Interviewer: The site on this putative LysR-family transcriptional regulator from Alphaproteobacteria sets a strand edge, with backbone groups available for hydrogen bonding, beside a largely nonpolar surface. How can an 80-residue minibinder satisfy both?

The target is: MYLMSVSRLTLKQLRAIQQVYRTGQISAAAEALNITQSATSVLIRQAETVLGATLFERTTRSLAPSAAGESVIGLVERILGDLSTLEETIRGLRDLERGRIRLTATPATGLTLLPETVRRFRAAYPAVSLILDDCAPDQFYSNIIEQRADFGIGTEPEDKSALDWQSLNSDPLCIICAVDHPFAERDCVGWRELKDQPLILSRRDYGVRGMVETTLAKLNIRARVVAEVGFLGSAAWMSACGIGFAILPGRLARAQPAPGIRSVPLVDPVVARDAGLVKRRRHTLSHSAERFIEMLAEDLQE

The starting binder is: MRFEVTNATFEIVDDKVIIRFTQRDLDDGDGSSGPSEPRRLEFKLDDDFRSYFELFYLLQYSNDLDEFLAQVRYIERRQR

Here is the predicted structure of the unmutated complex.
């Protein structure tokens, strides 16, 4: 009388079969498994002994599946797929109760879009931690590609070979001016009205500055840059003092705490900063991350 | 004083906000820089979430120590 568990086939052996089948070479399979070639060969031989059949045959300088190998690879793939599903199911349960969300966001996006959603999410799921990694603009996409973050909230990538994009928000640019400036009473201001006007720009490479410079160049408008600031919030107080005009996305402009300023939409053209979900292509987000993104999307509808 | 920051993270866990980073001072008259050192800030979590995000972004974009420290002191005073 045997126990119901009669197979001695191991997960390492199944993964070795899978990788040798997919690559056709012990060396490539070993690299994929992060073990030695000799260990990979041992795993294959052990699996063949347990199954009672040769699964791979040597051809010139590579391996090919035997008839038995071809017959079982579908089952091996299914077994490994079902184990992945089991792990993902359990991870989903733990993510909702205890887990973490790793994300990245650019400064303008992070400051305008994240704080309210983070507050609401923490109230609903207090046992889930939130980690925000390296938010510098030039590191946003690399944080996602190099798996330091599971997703990002930011602008559409130009190169989508490794990244997926989903728009969440479109936020038109506005000028910030002192309340006593004639522009403050306008419903909108045209970009051409900024010719020779004193502009306050953020540091180069901060997304918003690039949009401003591109738009001015397309319209052949020469800007008079009177100040550069490292942090977008500093631009608001300089505008209140009458030093010049800052240009910000509307959400960030309205969030400025400085009294004595007005934000006025820029038009002709309307230039909007789009923000959205960026993730690795084919990456499956955790349940906690999906819930957070759903909350964020709900908050952005208002 | 000037400095460079790398490997910055911002974490909200339980009732805490934790900011970790690696700092390297850049104020060397012969053009060399000092060693990289890990740093850690910890605050109690309160309802002013924007201030923590502002601090974290100041760390990334400002090498002006006075501005960064002013924001740290603001948060610490609020929590007394």
């Amino acid at each position: 009388m045997y126990l119901m568990s009669v197979s001695r086939l191991t997960l390492k052996q199944l993964r070795a079969i899978q990788q040798v089948y997919r690559t056709g070479q012990i060396s490539a399979a070993a690299e994929a498994l992060n073990i030695t070639q000799s260990a990979t060969s041992v795993l294959i031989r052990q699996a063949e002994t347990v199954l009672g059949a040769t699964l791979f045959e040597r051809t010139t300088r590579s391996l090919a599946p035997s008839a038995a190998g071809e017959s079982v690879i579908g089952l091996v793939e299914r077994i490994l797929g079902d184990l992945s599903t089991l792990e993902e199911t359990i991870r989903g349960l733990r993510d909702l109760e205890r887990g973490r969300i790793r994300l990245t966001a650019t400064p303008a996006t992070g400051l305008t879009l994240l704080p309210e959603t983070v507050r609401r999410f923490r109230a609903a799921y207090p046992a889930v931690s939130l980690i925000l990694d390296d938010c510098a603009p030039d590191q946003f996409y690399s944080n996602i590609i190099e798996q330091r973050a599971d997703f990002g909230i930011g602008t559409e990538p130009e190169d989508k070979s490794a990244l997926d994009w989903q728009s969440l928000n479109s936020d038109p640019l506005c000028i910030i001016c002192a309340v006593d400036h004639p522009f403050a009473e306008r419903d909108c201001v045209g970009w051409r009205e900024l010719k020779d006007q004193p502009l306050i720009l953020s540091r180069r490479d901060y997304g918003v500055r690039g949009m401003v410079e591109t738009t001015l160049a397309k319209l052949n408008i020469r800007a008079r840059v009177v100040a550069e600031v490292g942090f977008l919030g500093s631009a608001a107080w300089m505008s209140a003092c009458g030093i010049g005009f800052a240009i910000l996305p509307g959400r960030l402009a309205r969030a400025q705490p400085a009294p004595g300023i007005r934000s006025v939409p820029l038009v002709d053209p309307v230039v909007a900063r789009d923000a959205g979900l960026v993730k690795r292509r084919r990456h499956t987000l955790s349940h906690s991350a999906e819930r957070f993104i759903e909350m964020l999307a709900e908050d952005l509808q208002e | 004083m000037r400095f460079e920051v790398t490997n910055a993270t911002f974490e909200i866990v339980d009732d805490k906000v934790i900011i970790r980073f690696t700092q390297r001072d850049l104020d060397d008259g012969d053009g060399s820089s000092g060693p990289s050192e890990p740093r850690r800030l910890e605050f109690k979590l309160d309802d002013d979430f924007r201030s923590y995000f502002e601090l974290f972004y100041l760390l990334q974009y400002s090498n002006d120590l006075d501005e960064f420290l002013a924001q740290v002191r603001y948060i610490e005073r609020r929590q007394r």

Designer: The binder's Ala8, Phe10 and Ile12 pair backbone to backbone with the target's Asp134, Leu132 and Leu130, while its first helix lays aromatic rings across the neighbouring surface. Every residue numbered above 100 belongs to the target, and the others we discuss belong to the binder. All structures and outcomes here are computed predictions, and real binding may differ.

Interviewer: What does E54Y do in that helix?

Designer: It is predicted to be neutral, so the starting design remains the reference, our best so far. Glu54 lies against the target's Leu111 and Phe231, whereas tyrosine meets only Leu111. The ring finds no new partner.

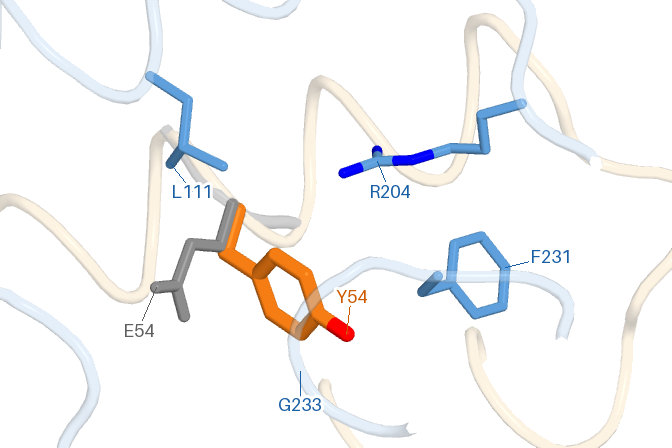
E54Y near target Leu111 and Phe231, with the old binder overlaid on the new pose, the old side chain gray, the new one orange and target residues blue. These views use one predicted model apiece and draw its polar contacts as dashes; some don't hold up in repeat predictions, and the text doesn't count them.

Interviewer: And R50G, a turn earlier?

Designer: That design ranks lower. Arg50 donates a hydrogen bond to the backbone of target Leu111, and with glycine the binder cannot be placed reliably. Losing that bond or loosening the helix may matter in this sequence.

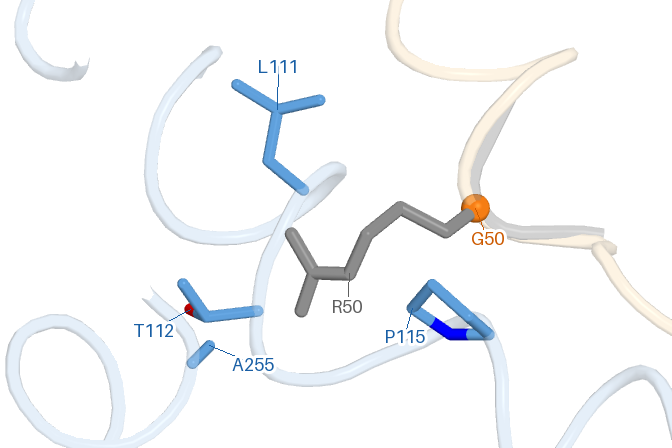
R50G beside target Leu111, Thr112 and Pro115.

Interviewer: What about R50K?

Designer: It ranks about level, and the reference stands. Lysine trades the hydrogen bond for contact with target Pro115. Binder Tyr61 gains a hydrogen bond to Tyr206 and contact with Phe231, while Phe56 leaves Cys135. The arginine's bond thus looks replaceable.

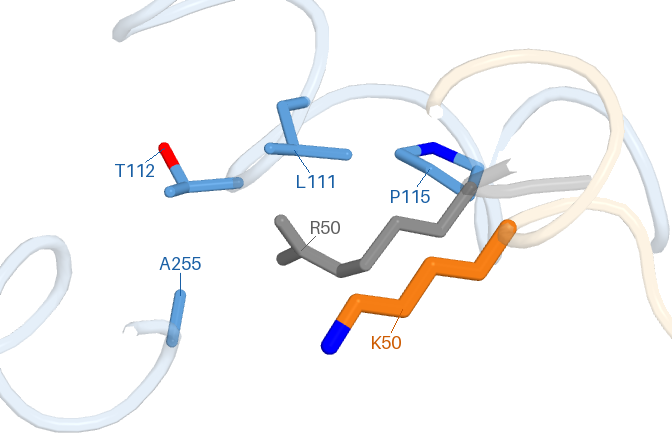
R50K beside target Leu111, Thr112 and Pro115.

Interviewer: How does F56W fare?

Designer: It is expected to hurt. Phe56 rests on target Leu132 and Cys135, and tryptophan leaves the binder's placement uncertain. The larger ring may not fit against the target's strand.

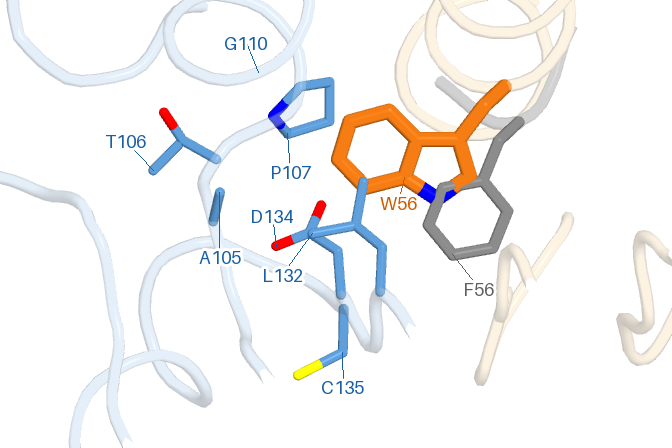
F56W among target Pro107, Leu132, Asp134 and Cys135.

Interviewer: What happens with N7V/I12V/V13P, in the pairing strand and the loop before it?

Designer: The design ranks far lower. In the reference, Asn7 grazes target Asp134, Ile12 touches Arg122 while pairing with Leu130, and Val13 meets Ser129. No dependable complex emerges afterwards. Proline lacks an amide hydrogen and could distort the strand, but its effect cannot be separated from the others.

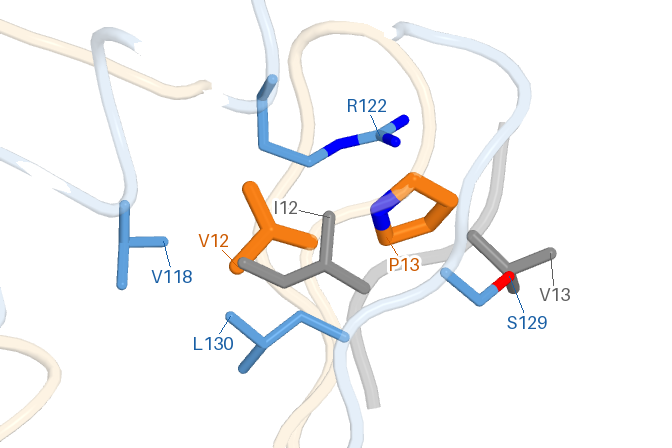
I12V/V13P with target Val118, Arg122, Ser129 and Leu130.

Interviewer: And F56M, back in the helix?

Designer: This mutation is predicted to be neutral and is not kept. Methionine contacts target Asp134 instead of Leu132 and Cys135. Binder Arg50 and Phe53 settle against Leu111, while Tyr61 loses Pro137. A flexible chain seems easier to accommodate here than tryptophan.

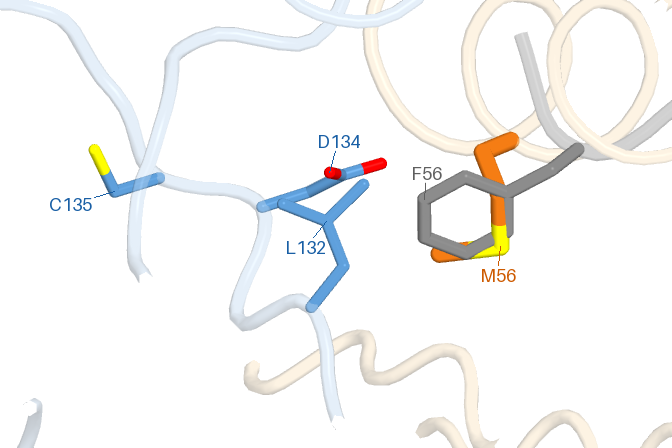
F56M with target Leu132, Asp134 and Cys135.

Interviewer: What does Y74R do in the second helix?

Designer: It is predicted to be beneficial and becomes the reference. Neither residue has a steady contact with the target. Binder Tyr57 gains a hydrogen bond to the backbone of target Ala105, but the contacts do not explain how the mutation brings this about.

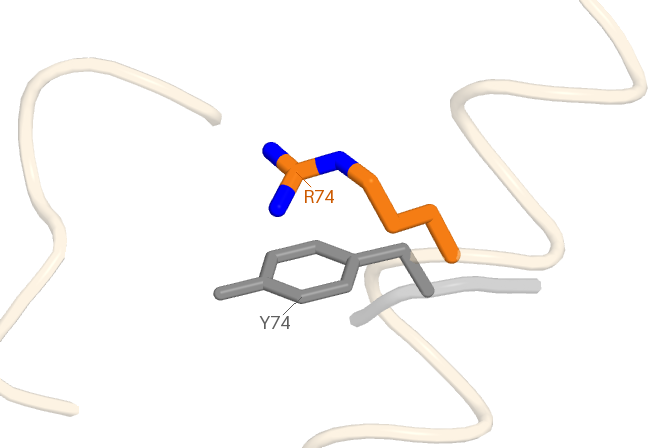
Y74R, with no target residue near enough to draw.

Interviewer: With Arg74 in place, what about F10M?

Designer: It ranks higher and is carried forward. Methionine preserves both the backbone pairing and the side-chain contact with target Leu132. Binder Thr9 now touches Asp133, Glu11 hydrogen bonds to Ser129 and Leu45 reaches Arg122, although Tyr57 loses Cys135. A more pliable side chain may let the strand seat better.

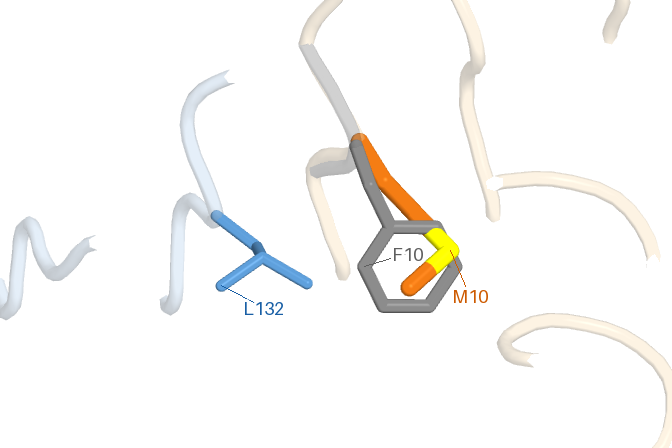
F10M against target Leu132, with the old binder overlaid on the new pose.

Interviewer: How does R50G behave on this reference?

Designer: Here it is predicted to be neutral, and Arg50 stays. Glycine gives up the bond to target Leu111 and only brushes Pro115, and binder Glu67 loses a salt bridge with Arg204. Perhaps the improved strand contacts now make this position less important.

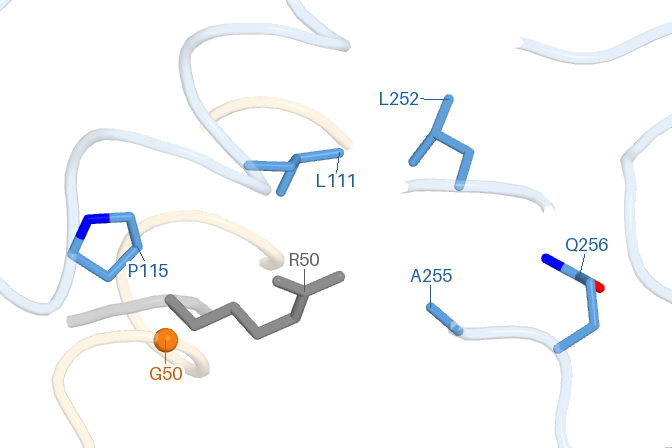
R50G near target Leu111, Pro115 and Ala255.

Interviewer: What comes of S51D/E54F/L65K?

Designer: Together they are expected to help, and all three enter the reference. Positions 51 and 65 have no lasting target contact before or after. Glu54 by now touches only Leu111, while Phe54 spans Leu111 and Phe231. Binder Tyr57 also reaches Phe231 and Tyr61 meets Cys135, though Arg50 loses its hydrogen bond. Phenylalanine plausibly suits this nonpolar patch, but it cannot take sole credit, especially as tyrosine is neutral in the starting design.

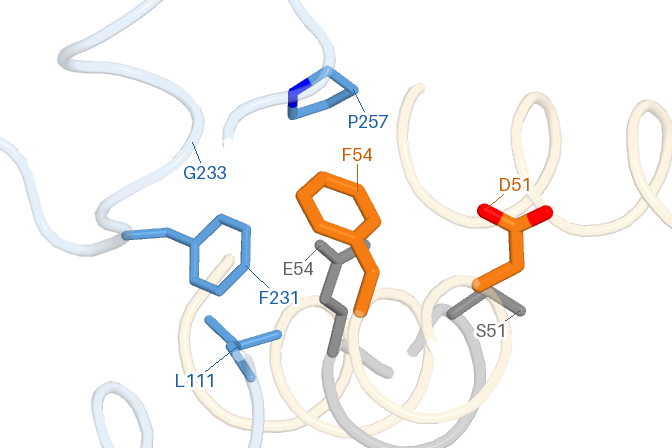
S51D/E54F with target Leu111, Phe231 and Gly233.

Interviewer: And F53Q?

Designer: It is predicted to be strongly deleterious. Phe53 nestles among target Leu114, Pro115, Val118 and Leu132, bridging helix and strand. With glutamine, no trustworthy arrangement appears, probably because a polar amide is a poor substitute in that hydrophobic hollow.

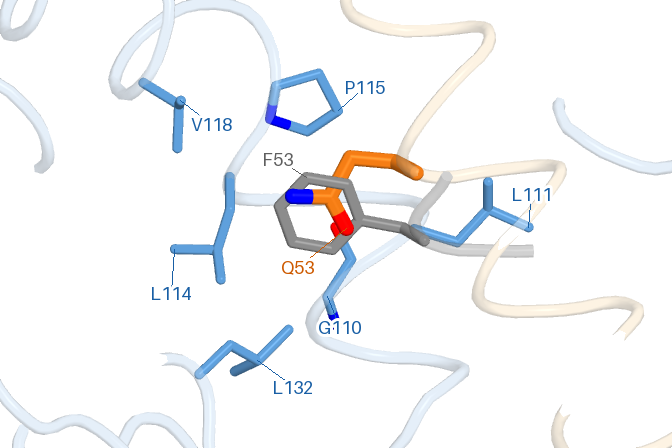
F53Q among target Leu114, Pro115, Val118 and Leu132.

Interviewer: Where does I12Y/Y57S/Y61F rank?

Designer: Far lower than the reference. Tyr12 keeps the strand pairing and adds contact with target Val118. However, Tyr57 covers Ala105 through Pro107, Gly110, Leu111 and Phe231, and serine retains only Pro107, without the bond to Ala105. Phe61 lacks the hydroxyl that bonds to the Cys135 backbone and shifts toward Arg204 and Tyr206. Losing these tyrosines is the likely cost, though neither change is isolated.

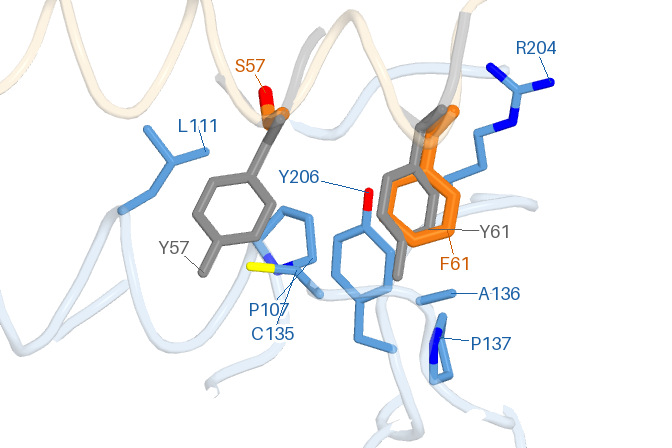
Y57S/Y61F near target Pro107, Cys135, Arg204 and Tyr206, with the old binder overlaid on the new pose.

Interviewer: What about T6V, in the first strand?

Designer: It is expected to hurt, so threonine stays. Either residue only skims target Asp134. Elsewhere, Ala8 loses a hydrogen bond to Asp134 and Gln60 loses its bond to the Ala136 backbone, while Arg50 regains its bond to Leu111. The effect seems indirect, since the local contact does not explain it.

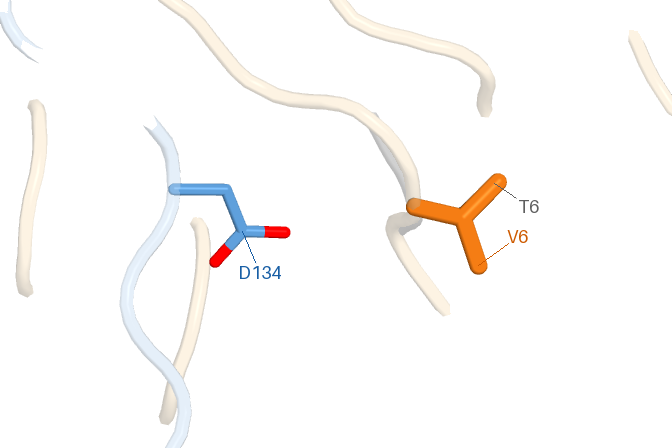
T6V beside target Asp134.

Interviewer: How does A8K/T9G/F54S compare?

Designer: It ranks much lower. Lys8 keeps the backbone pairing with target Asp134 and adds a salt bridge, and position 9 remains marginal to the interface. Ser54, however, loses Phe231 and hardly reaches Leu111, and binder Tyr57 also leaves Phe231. Lost nonpolar contact, a strand loosened by glycine, or both may outweigh the new charge pair.

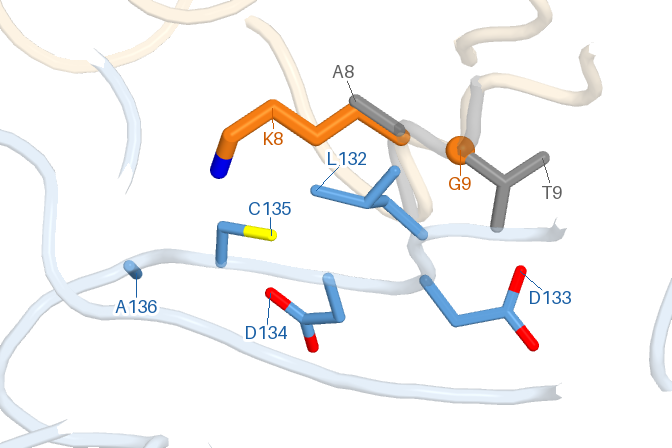
A8K/T9G along target Leu132, Asp133 and Asp134, with the old binder overlaid on the new pose.

Interviewer: And S32P, in the fourth strand?

Designer: The prediction is neutral, leaving the reference unchanged. Neither serine nor proline engages the target consistently, which fits that result.

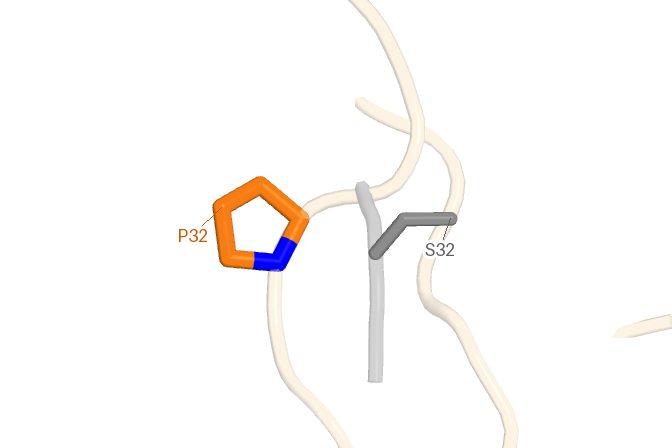
S32P, with the old binder overlaid on the new pose and no target residue near enough to draw.

Interviewer: Which design is best overall?

Designer: The one carrying F10M/S51D/E54F/L65K/Y74R, which ranks far higher than the start and has a confidently predicted interface.

Its sequence is: MRFEVTNATMEIVDDKVIIRFTQRDLDDGDGSSGPSEPRRLEFKLDDDFRDYFFLFYLLQYSNDKDEFLAQVRRIERRQR

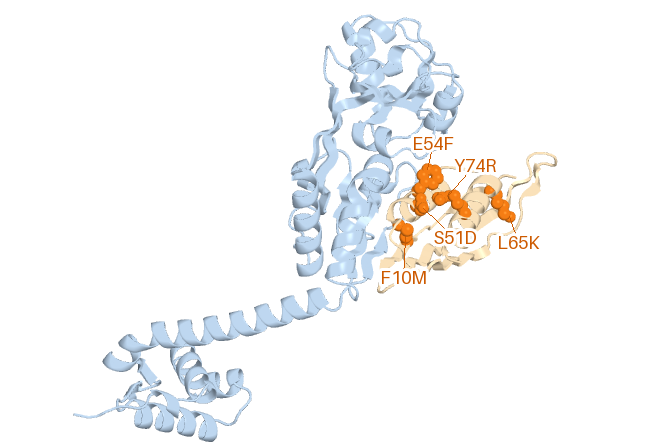
The final complex, with the target pale blue, the binder pale orange and side chains that differ from the start as orange spheres.

Interviewer: What does this target want from a binder?

Designer: The predictions favor backbone pairing from binder positions 8, 10 and 12 to target Asp134, Leu132 and Leu130, with methionine preferred over phenylalanine at 10. Alongside, they favor an aromatic helix face: Phe49 and Phe53 over target Pro115 and Val118, Phe54 across Leu111 and Phe231, and tyrosines at 57 and 61 that combine ring contact with hydrogen bonds to the target's backbone. Position 56 accepts phenylalanine or methionine, while the tolerance of position 50 depends on the surrounding sequence. Arg74 and Thr6 are preferred despite little or no direct contact.

They disfavor glutamine at 53 and tryptophan at 56. On the weaker evidence of combined mutations, they also argue against proline or glycine in the pairing strand, and against shrinking the rings at 54 and 57 to serine.